Engineer: The target is a YozE SAM-like domain-containing protein from Bacillales: MLTYKEWLLKFINVDLPIGDIAKEVSVDPNFPNVKDYESIFSYLEGNHTSDSFMRVFEYSYKMYFDSTQK

The starting antibody Fv, numbered sequentially along each chain, is: VH: EVQLVQSGAEVKKPGESLKISCKGSGYTSTRVKMGWVRQMPGKGLEWMGDIRLRSSKTTYSEKFKVQVTISADKSISTAYLQWSSLKASDTAMYYCAREDRDKRDYASIPYAYWGQGTLVTVSS VL: DIVMTQTPLSLSVTPGQPASISCRSSQSLEDPLYPAGLHWYLQKPGQSPQLLIYKASNRASGVPDRFSGSGSGTDFTLKISRVEAEDVGVYYCSQDFTDTITFGQGTKVEIK

Backbone model:
Amino acid sequence: MLTYKEWLLKFINVDLPIGDIAKEVSVDPNFPNVKDYESIFSYLEGNHTSDSFMRVFEYSYKMYFDSTQK
Amino acid sequence: EVQLVQSGAEVKKPGESLKISCKGSGYTSTRVKMGWVRQMPGKGLEWMGDIRLRSSKTTYSEKFKVQVTISADKSISTAYLQWSSLKASDTAMYYCAREDRDKRDYASIPYAYWGQGTLVTVSS
Amino acid sequence: DIVMTQTPLSLSVTPGQPASISCRSSQSLEDPLYPAGLHWYLQKPGQSPQLLIYKASNRASGVPDRFSGSGSGTDFTLKISRVEAEDVGVYYCSQDFTDTITFGQGTKVEIK
Repeated sequence: MLTYKEWLLKFINVDLPIGDIAKEVSVDPNFPNVKDYESIFSYLEGNHTSDSFMRVFEYSYKMYFDSTQK
Repeated sequence: EVQLVQSGAEVKKPGESLKISCKGSGYTSTRVKMGWVRQMPGKGLEWMGDIRLRSSKTTYSEKFKVQVTISADKSISTAYLQWSSLKASDTAMYYCAREDRDKRDYASIPYAYWGQGTLVTVSS
Repeated sequence: DIVMTQTPLSLSVTPGQPASISCRSSQSLEDPLYPAGLHWYLQKPGQSPQLLIYKASNRASGVPDRFSGSGSGTDFTLKISRVEAEDVGVYYCSQDFTDTITFGQGTKVEIK
């Protein structure tokens, strides 16, 4: 089953904010490779992630959920 | 039910220090930001900055970042706004405000809850 | 910082009539994939601000359906379909599209 990280990395070359966070995730060896929203949110929060990144995460996670969780 | 209760009104002199508080209760998550908003007498709202309660990560408005310190004690769900040296121009109402989370949208709801305000008067 | 400009700054409305408030930002508050980072607050006389509308068009909990928000990009509108006495106060638009938050200058709504 596709995790959020695996799904997100498919956008790495998109010239939009989702691509920017995909690039950052691609070079973060500790980024959680899981489906669970709360685990990923806690990781980002613990890393003092910018509000701009958090906004992009929030909306892209909804896209991920809607496209994969049926 | 979420409530934000702020510390009481303050009357201070220029040069004195001050720390005001905002205590939250009745919410199910600490994965939110709490912010501070200034309202000078007869004026509009000015965002000063915010803090993530769990991580203590702060973000400041450029105007206020050298003038105040925002902090939190997550064990008592309380955020603080602090001046080391008050000026007469700091006379204002200060509000705290808090995000909510919508379970279904995975996104924050901006400043869904507001404290009652703390009036700070700084005069000679 | 993104500058938020409200028009009008003051509005007198006969009870039961509609009202409309415009908010314009100095740059876009959205991108192609995400809803706008534009929100509306009401501060009633002697009270703290309260959230009315978030992300351009979503009503906050407990907000009557006579309040609606619309718009995109840089141009946003708050509408009150039938103004009631309890709707008096100052309305602020606000953006959180960036890491900082800015407010419009406010629109005072009164009953005439």

Analyst: All structures and binding effects here are computed, not observed.

Engineer: What comes of leucine in place of heavy-chain Ser55 and valine in place of light-chain Pro35?

Analyst: The variant is a poorer predicted binder, so the start remains the reference. Ser55 rests against target Glu45 and Pro35 against target Tyr59, but their replacements cannot be placed reliably, leaving the cause open.

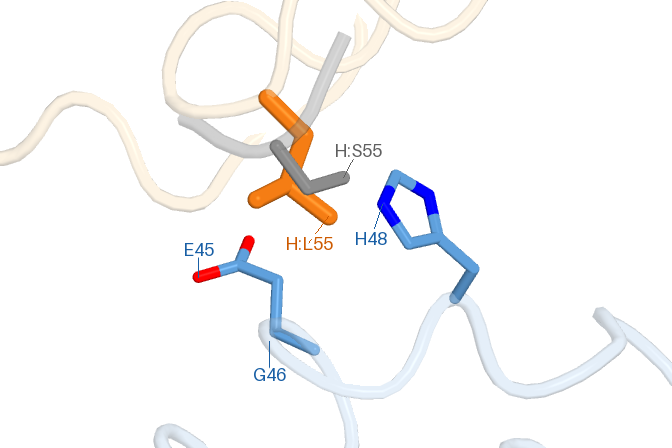
Leucine (orange) in place of heavy-chain Ser55 (gray), with target Glu45 and His48 (blue). These views use one predicted model apiece and draw its polar contacts as dashes; the text goes by what most predictions agree on, which may be fewer bonds.

Engineer: And phenylalanine and tyrosine in place of heavy-chain Tyr106 and Ser108, with isoleucine in place of light-chain Tyr34?

Analyst: This is expected to enhance affinity and becomes the reference. Phe106 keeps target Tyr37, Tyr61 and Phe65 and adds Lys62. Tyr108 lies against target Arg55 and Ile34 against target Val56 and Tyr59, where their predecessors only grazed the surface. Fuller packing may explain the joint gain.

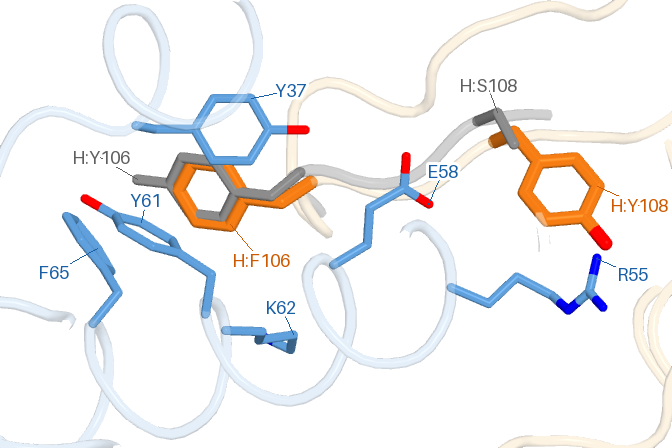
Phenylalanine and tyrosine in place of heavy-chain Tyr106 and Ser108, with target Tyr37, Arg55 and Lys62.

Engineer: What about leucines in place of heavy-chain Arg52 and Arg101?

Analyst: They are predicted to be very harmful. No dependable pose emerges, but leucines cannot reproduce the arginines' respective salt bridges to target Asp51 and Glu58.

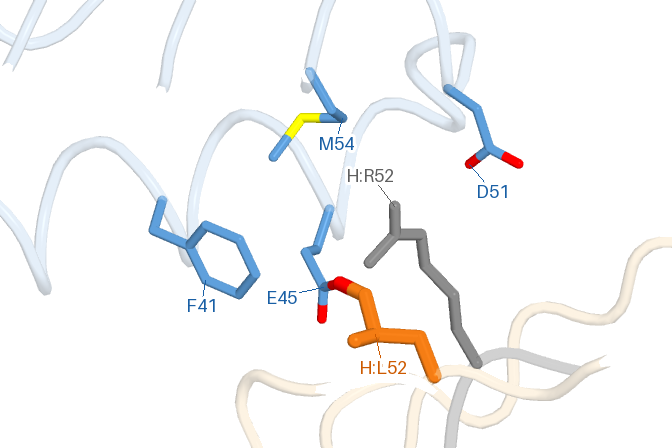
Leucine in place of heavy-chain Arg52, with target Asp51 and Met54.

Engineer: Arginine and tyrosine in place of heavy-chain Lys57 and Phe106?

Analyst: That variant is predicted to bind more weakly. Position 57 gains a hydrogen bond to the target's His48 backbone but loses Thr49, while position 106 loses target Lys62. Either loss could matter.

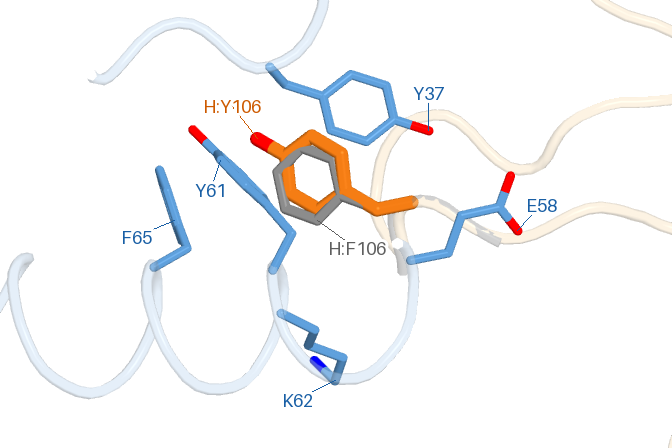
Tyrosine in place of heavy-chain Phe106, with target Tyr37, Lys62 and Phe65.

Engineer: How about glutamine in place of heavy-chain Arg54, with methionines in place of heavy-chain Arg101 and light-chain Phe97?

Analyst: This is a far poorer predicted binder. Its pose is uncertain, though neutral replacements forfeit the arginines' salt bridges to target Glu45 and Glu58. Phe97 bonds to target Arg55 through its backbone, so its side chain's role is unclear.

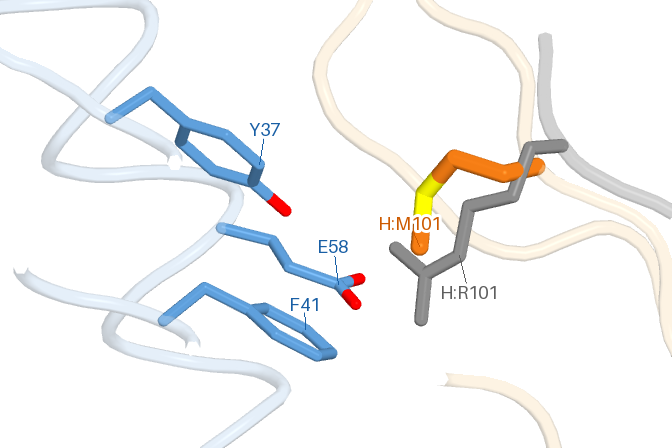
Methionine in place of heavy-chain Arg101, with target Phe41 and Glu58.

Engineer: Histidine and tyrosine in place of light-chain Asp31 and Ile34?

Analyst: The variant is predicted to bind more tightly and becomes the reference. Tyr34 keeps target Val56 and Tyr59, adding Arg55 and a hydrogen bond to Ser52. His31 gives up aspartate's contact with target Pro17, which light-chain Pro32 and Leu33 now meet. The loop may sit better as a whole.

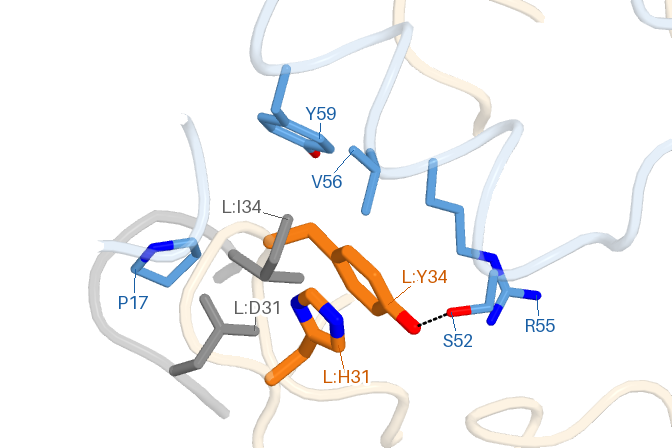
Histidine and tyrosine in place of light-chain Asp31 and Ile34, with target Pro17, Ser52 and Val56.

Engineer: What of leucine and tyrosine in place of heavy-chain Arg31 and Phe106?

Analyst: They are expected to reduce affinity sharply. Leu31 still touches target Glu38 but cannot form arginine's salt bridge, and Tyr106 loses target Lys62 and Phe65. Both may contribute.

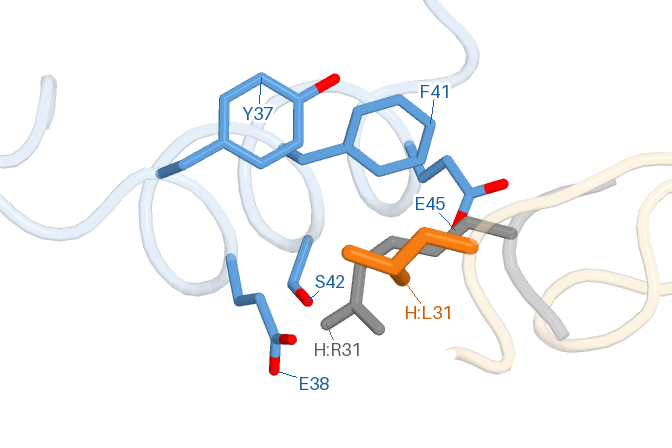
Leucine in place of heavy-chain Arg31, with target Tyr37, Glu38 and Phe41.

Engineer: And tyrosine in place of heavy-chain Phe106, with phenylalanine in place of light-chain Leu33?

Analyst: Predicted binding is much weaker. Tyr106 again loses target Lys62 and Phe65. Phe33 trades target Ile21 for Ile18, Tyr59, Ser60 and Met63, while light-chain Tyr34 loses its bond to target Ser52. A wider reach need not mean a better fit.

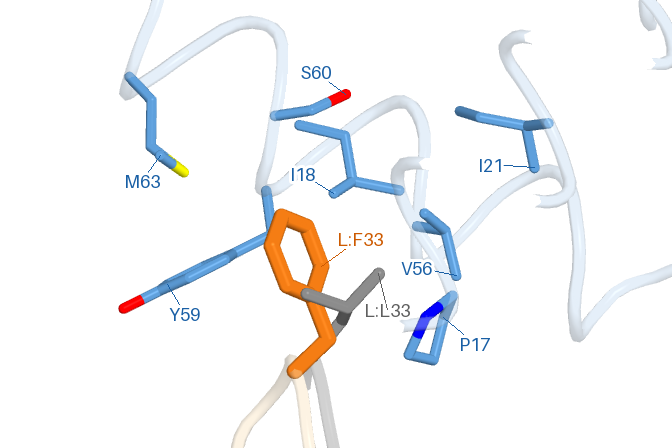
Phenylalanine in place of light-chain Leu33, with target Ile18, Ile21 and Met63.

Engineer: Leucine, glutamate and serine in place of heavy-chain Arg54, Arg104 and Tyr108?

Analyst: Together they are predicted to be very harmful. Leu54 loses the salt bridge to target Glu45 and hydrogen bond to Ser42, and Ser108 no longer reaches target Arg55. Glu104 keeps its backbone bond to target Lys62, but its charge may suit this acidic surface poorly.

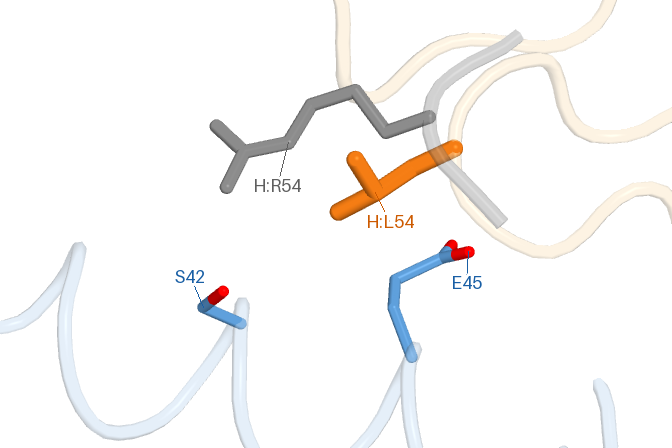
Leucine in place of heavy-chain Arg54, with target Ser42 and Glu45.

Engineer: What about valine in place of heavy-chain Ala107?

Analyst: The substitution is predicted to be helpful and joins the reference. Contact shifts from target Tyr59 to Glu58. Heavy-chain Arg54 and Arg104 gain salt bridges to target Glu38 and Asp66, although light-chain Asp96 loses one to target Arg55. Branched valine may steady the loop in a favorable position.

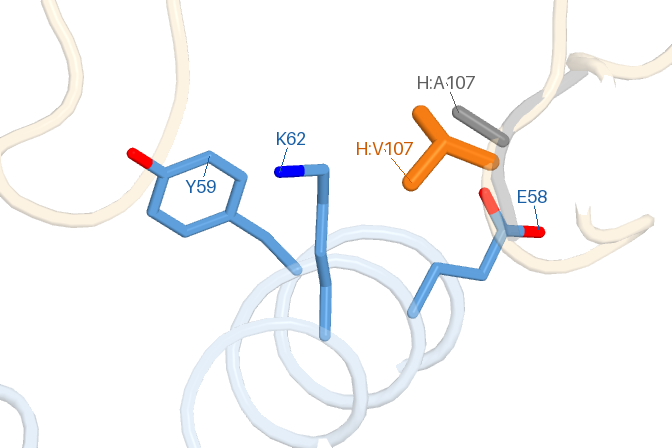
Valine in place of heavy-chain Ala107, with target Glu58 and Tyr59.

Engineer: Leucine in place of heavy-chain Phe106, with tryptophan and serine in place of light-chain Leu33 and Tyr34?

Analyst: That makes a much poorer predicted binder. Leu106 loses target Lys62 and Phe65, and Ser34 loses target Arg55 and Val56. Trp33 leaves target Pro17, Ile21 and Val56 and reaches toward Phe11 and Leu16. The smaller residues may leave gaps, and tryptophan may be too bulky for leucine's site.

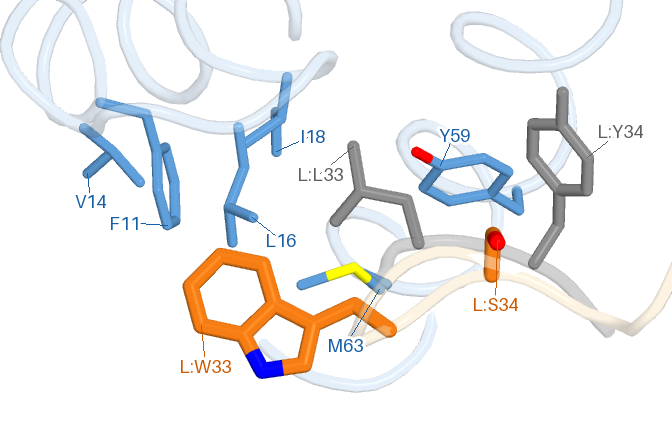
Tryptophan and serine in place of light-chain Leu33 and Tyr34, with target Phe11, Leu16 and Tyr59, the old binder overlaid on the new pose.

Engineer: How about asparagine and serine in place of heavy-chain Arg54 and Lys57?

Analyst: The pair is expected to reduce affinity greatly. Ser57 keeps target His48 and adds a hydrogen bond there, but Asn54 loses the salt bridges to target Glu38 and Glu45, a plausible cost of a short, neutral side chain.

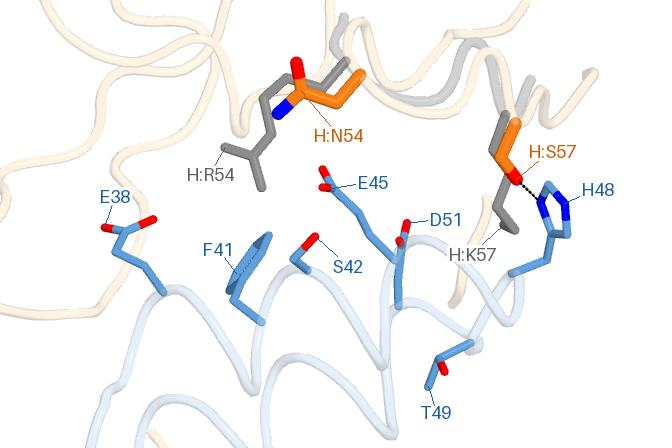
Asparagine and serine in place of heavy-chain Arg54 and Lys57, with target Glu38, Glu45 and His48.

Engineer: Asparagine and glutamate in place of heavy-chain Lys57 and Val107, with tryptophan in place of light-chain Leu33?

Analyst: This variant is predicted to bind far more weakly. Asn57 retains target His48, and Glu107 exchanges packing against target Glu58 for a salt bridge to Lys62. Trp33 again leaves target Pro17, Ile21 and Val56, so lost packing may outweigh the new charge pair.

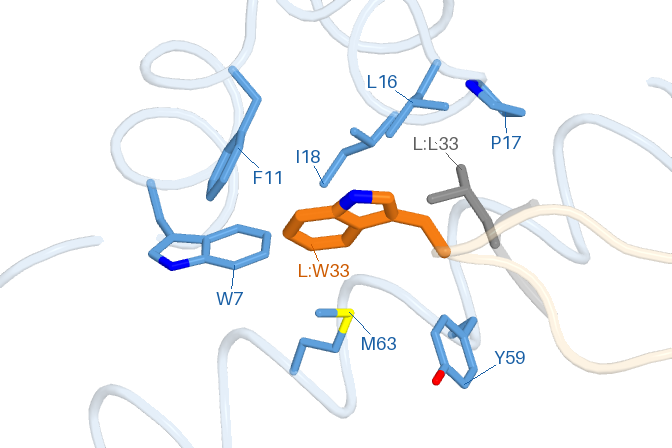
Tryptophan in place of light-chain Leu33, with target Phe11, Pro17 and Ile18.

Engineer: And glutamate and leucine in place of heavy-chain Arg52 and Lys57?

Analyst: Predicted affinity falls steeply. The complex is too uncertain to show whether position 57 still meets target His48, but Glu52 could repel target Asp51, arginine's salt-bridge partner.

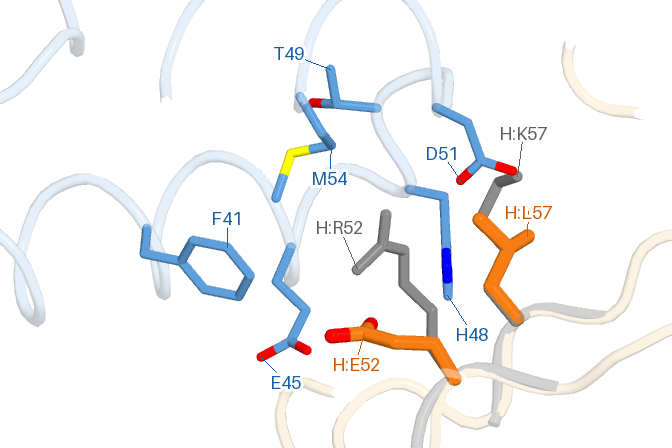
Glutamate and leucine in place of heavy-chain Arg52 and Lys57, overlaid on the earlier pose with target His48 and Asp51.

Engineer: Tyrosine and proline in place of heavy-chain Phe106 and Val107?

Analyst: They are predicted to be strongly harmful. Pro107 keeps target Glu58 and adds Tyr59, but position 106 loses all stable contact, including the target's aromatic cluster. Proline's constrained backbone or tyrosine's hydroxyl may displace the loop.

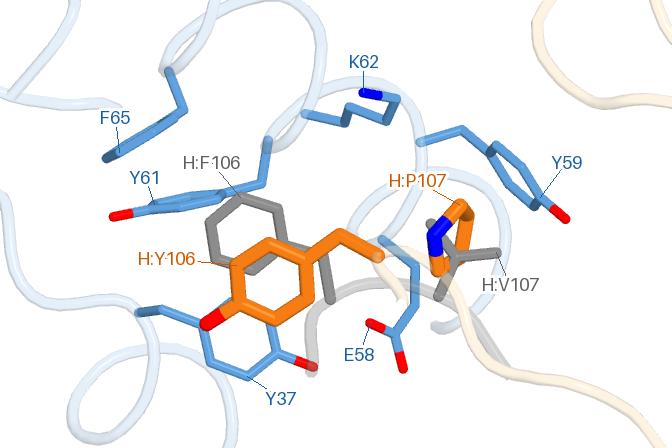
Tyrosine and proline in place of heavy-chain Phe106 and Val107, with target Tyr37, Glu58 and Phe65.

Engineer: What about tyrosine in place of heavy-chain Arg31?

Analyst: This substitution alone gives a far poorer predicted binder. Tyr31 touches target Glu38 and Phe41 and hydrogen-bonds to Ser42, but the Glu38 salt bridge disappears. Charge appears to matter more here than packing.

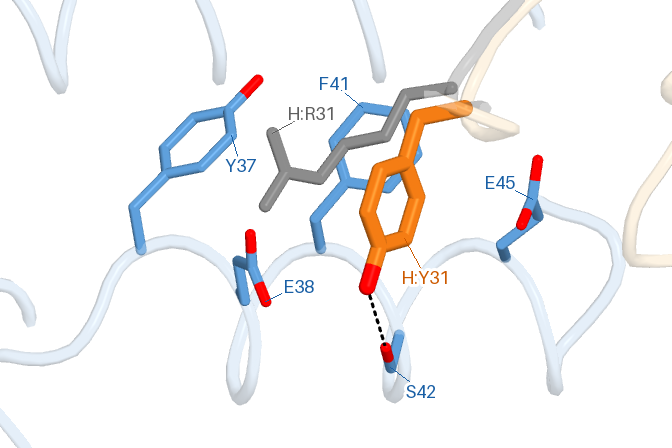
Tyrosine in place of heavy-chain Arg31, with target Glu38, Phe41 and Ser42.

Engineer: Which variant ranks highest overall?

Analyst: The one carrying heavy-chain Phe106, Val107 and Tyr108 with light-chain His31, and the original light-chain Tyr34 restored. It is predicted to bind far more tightly than the start, with moderate confidence in its interface: VH: EVQLVQSGAEVKKPGESLKISCKGSGYTSTRVKMGWVRQMPGKGLEWMGDIRLRSSKTTYSEKFKVQVTISADKSISTAYLQWSSLKASDTAMYYCAREDRDKRDFVYIPYAYWGQGTLVTVSS VL: DIVMTQTPLSLSVTPGQPASISCRSSQSLEHPLYPAGLHWYLQKPGQSPQLLIYKASNRASGVPDRFSGSGSGTDFTLKISRVEAEDVGVYYCSQDFTDTITFGQGTKVEIK

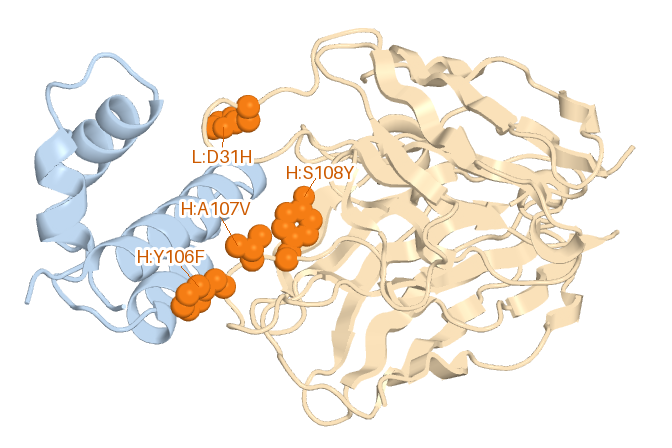
The final complex, with the target pale blue, the binder pale orange and side chains differing from the start as orange spheres.

Engineer: What does this target want from a binder?

Analyst: The predictions favor long, positive side chains facing its acids: heavy-chain Arg31 at target Glu38, Arg52 at Asp51, Arg54 at Glu38 and Glu45, Arg101 at Glu58, and Arg104 at Asp66.

They also favor well-fitted packing. Heavy-chain Phe106 sits among target Tyr37, Tyr61, Lys62 and Phe65, with compact heavy-chain Val107 at target Glu58 and aromatic heavy-chain Tyr108 at target Arg55. Light-chain Leu33 and Tyr34 cover the hydrophobic patch around target Pro17, Ile21, Val56 and Tyr59.

They disfavor neutralizing or reversing those arginines, tyrosine or leucine at heavy-chain 106, and bulky aromatics at light-chain 33. Only heavy-chain positions 31 and 107 are varied alone, so the other preferences are inferred from combined substitutions.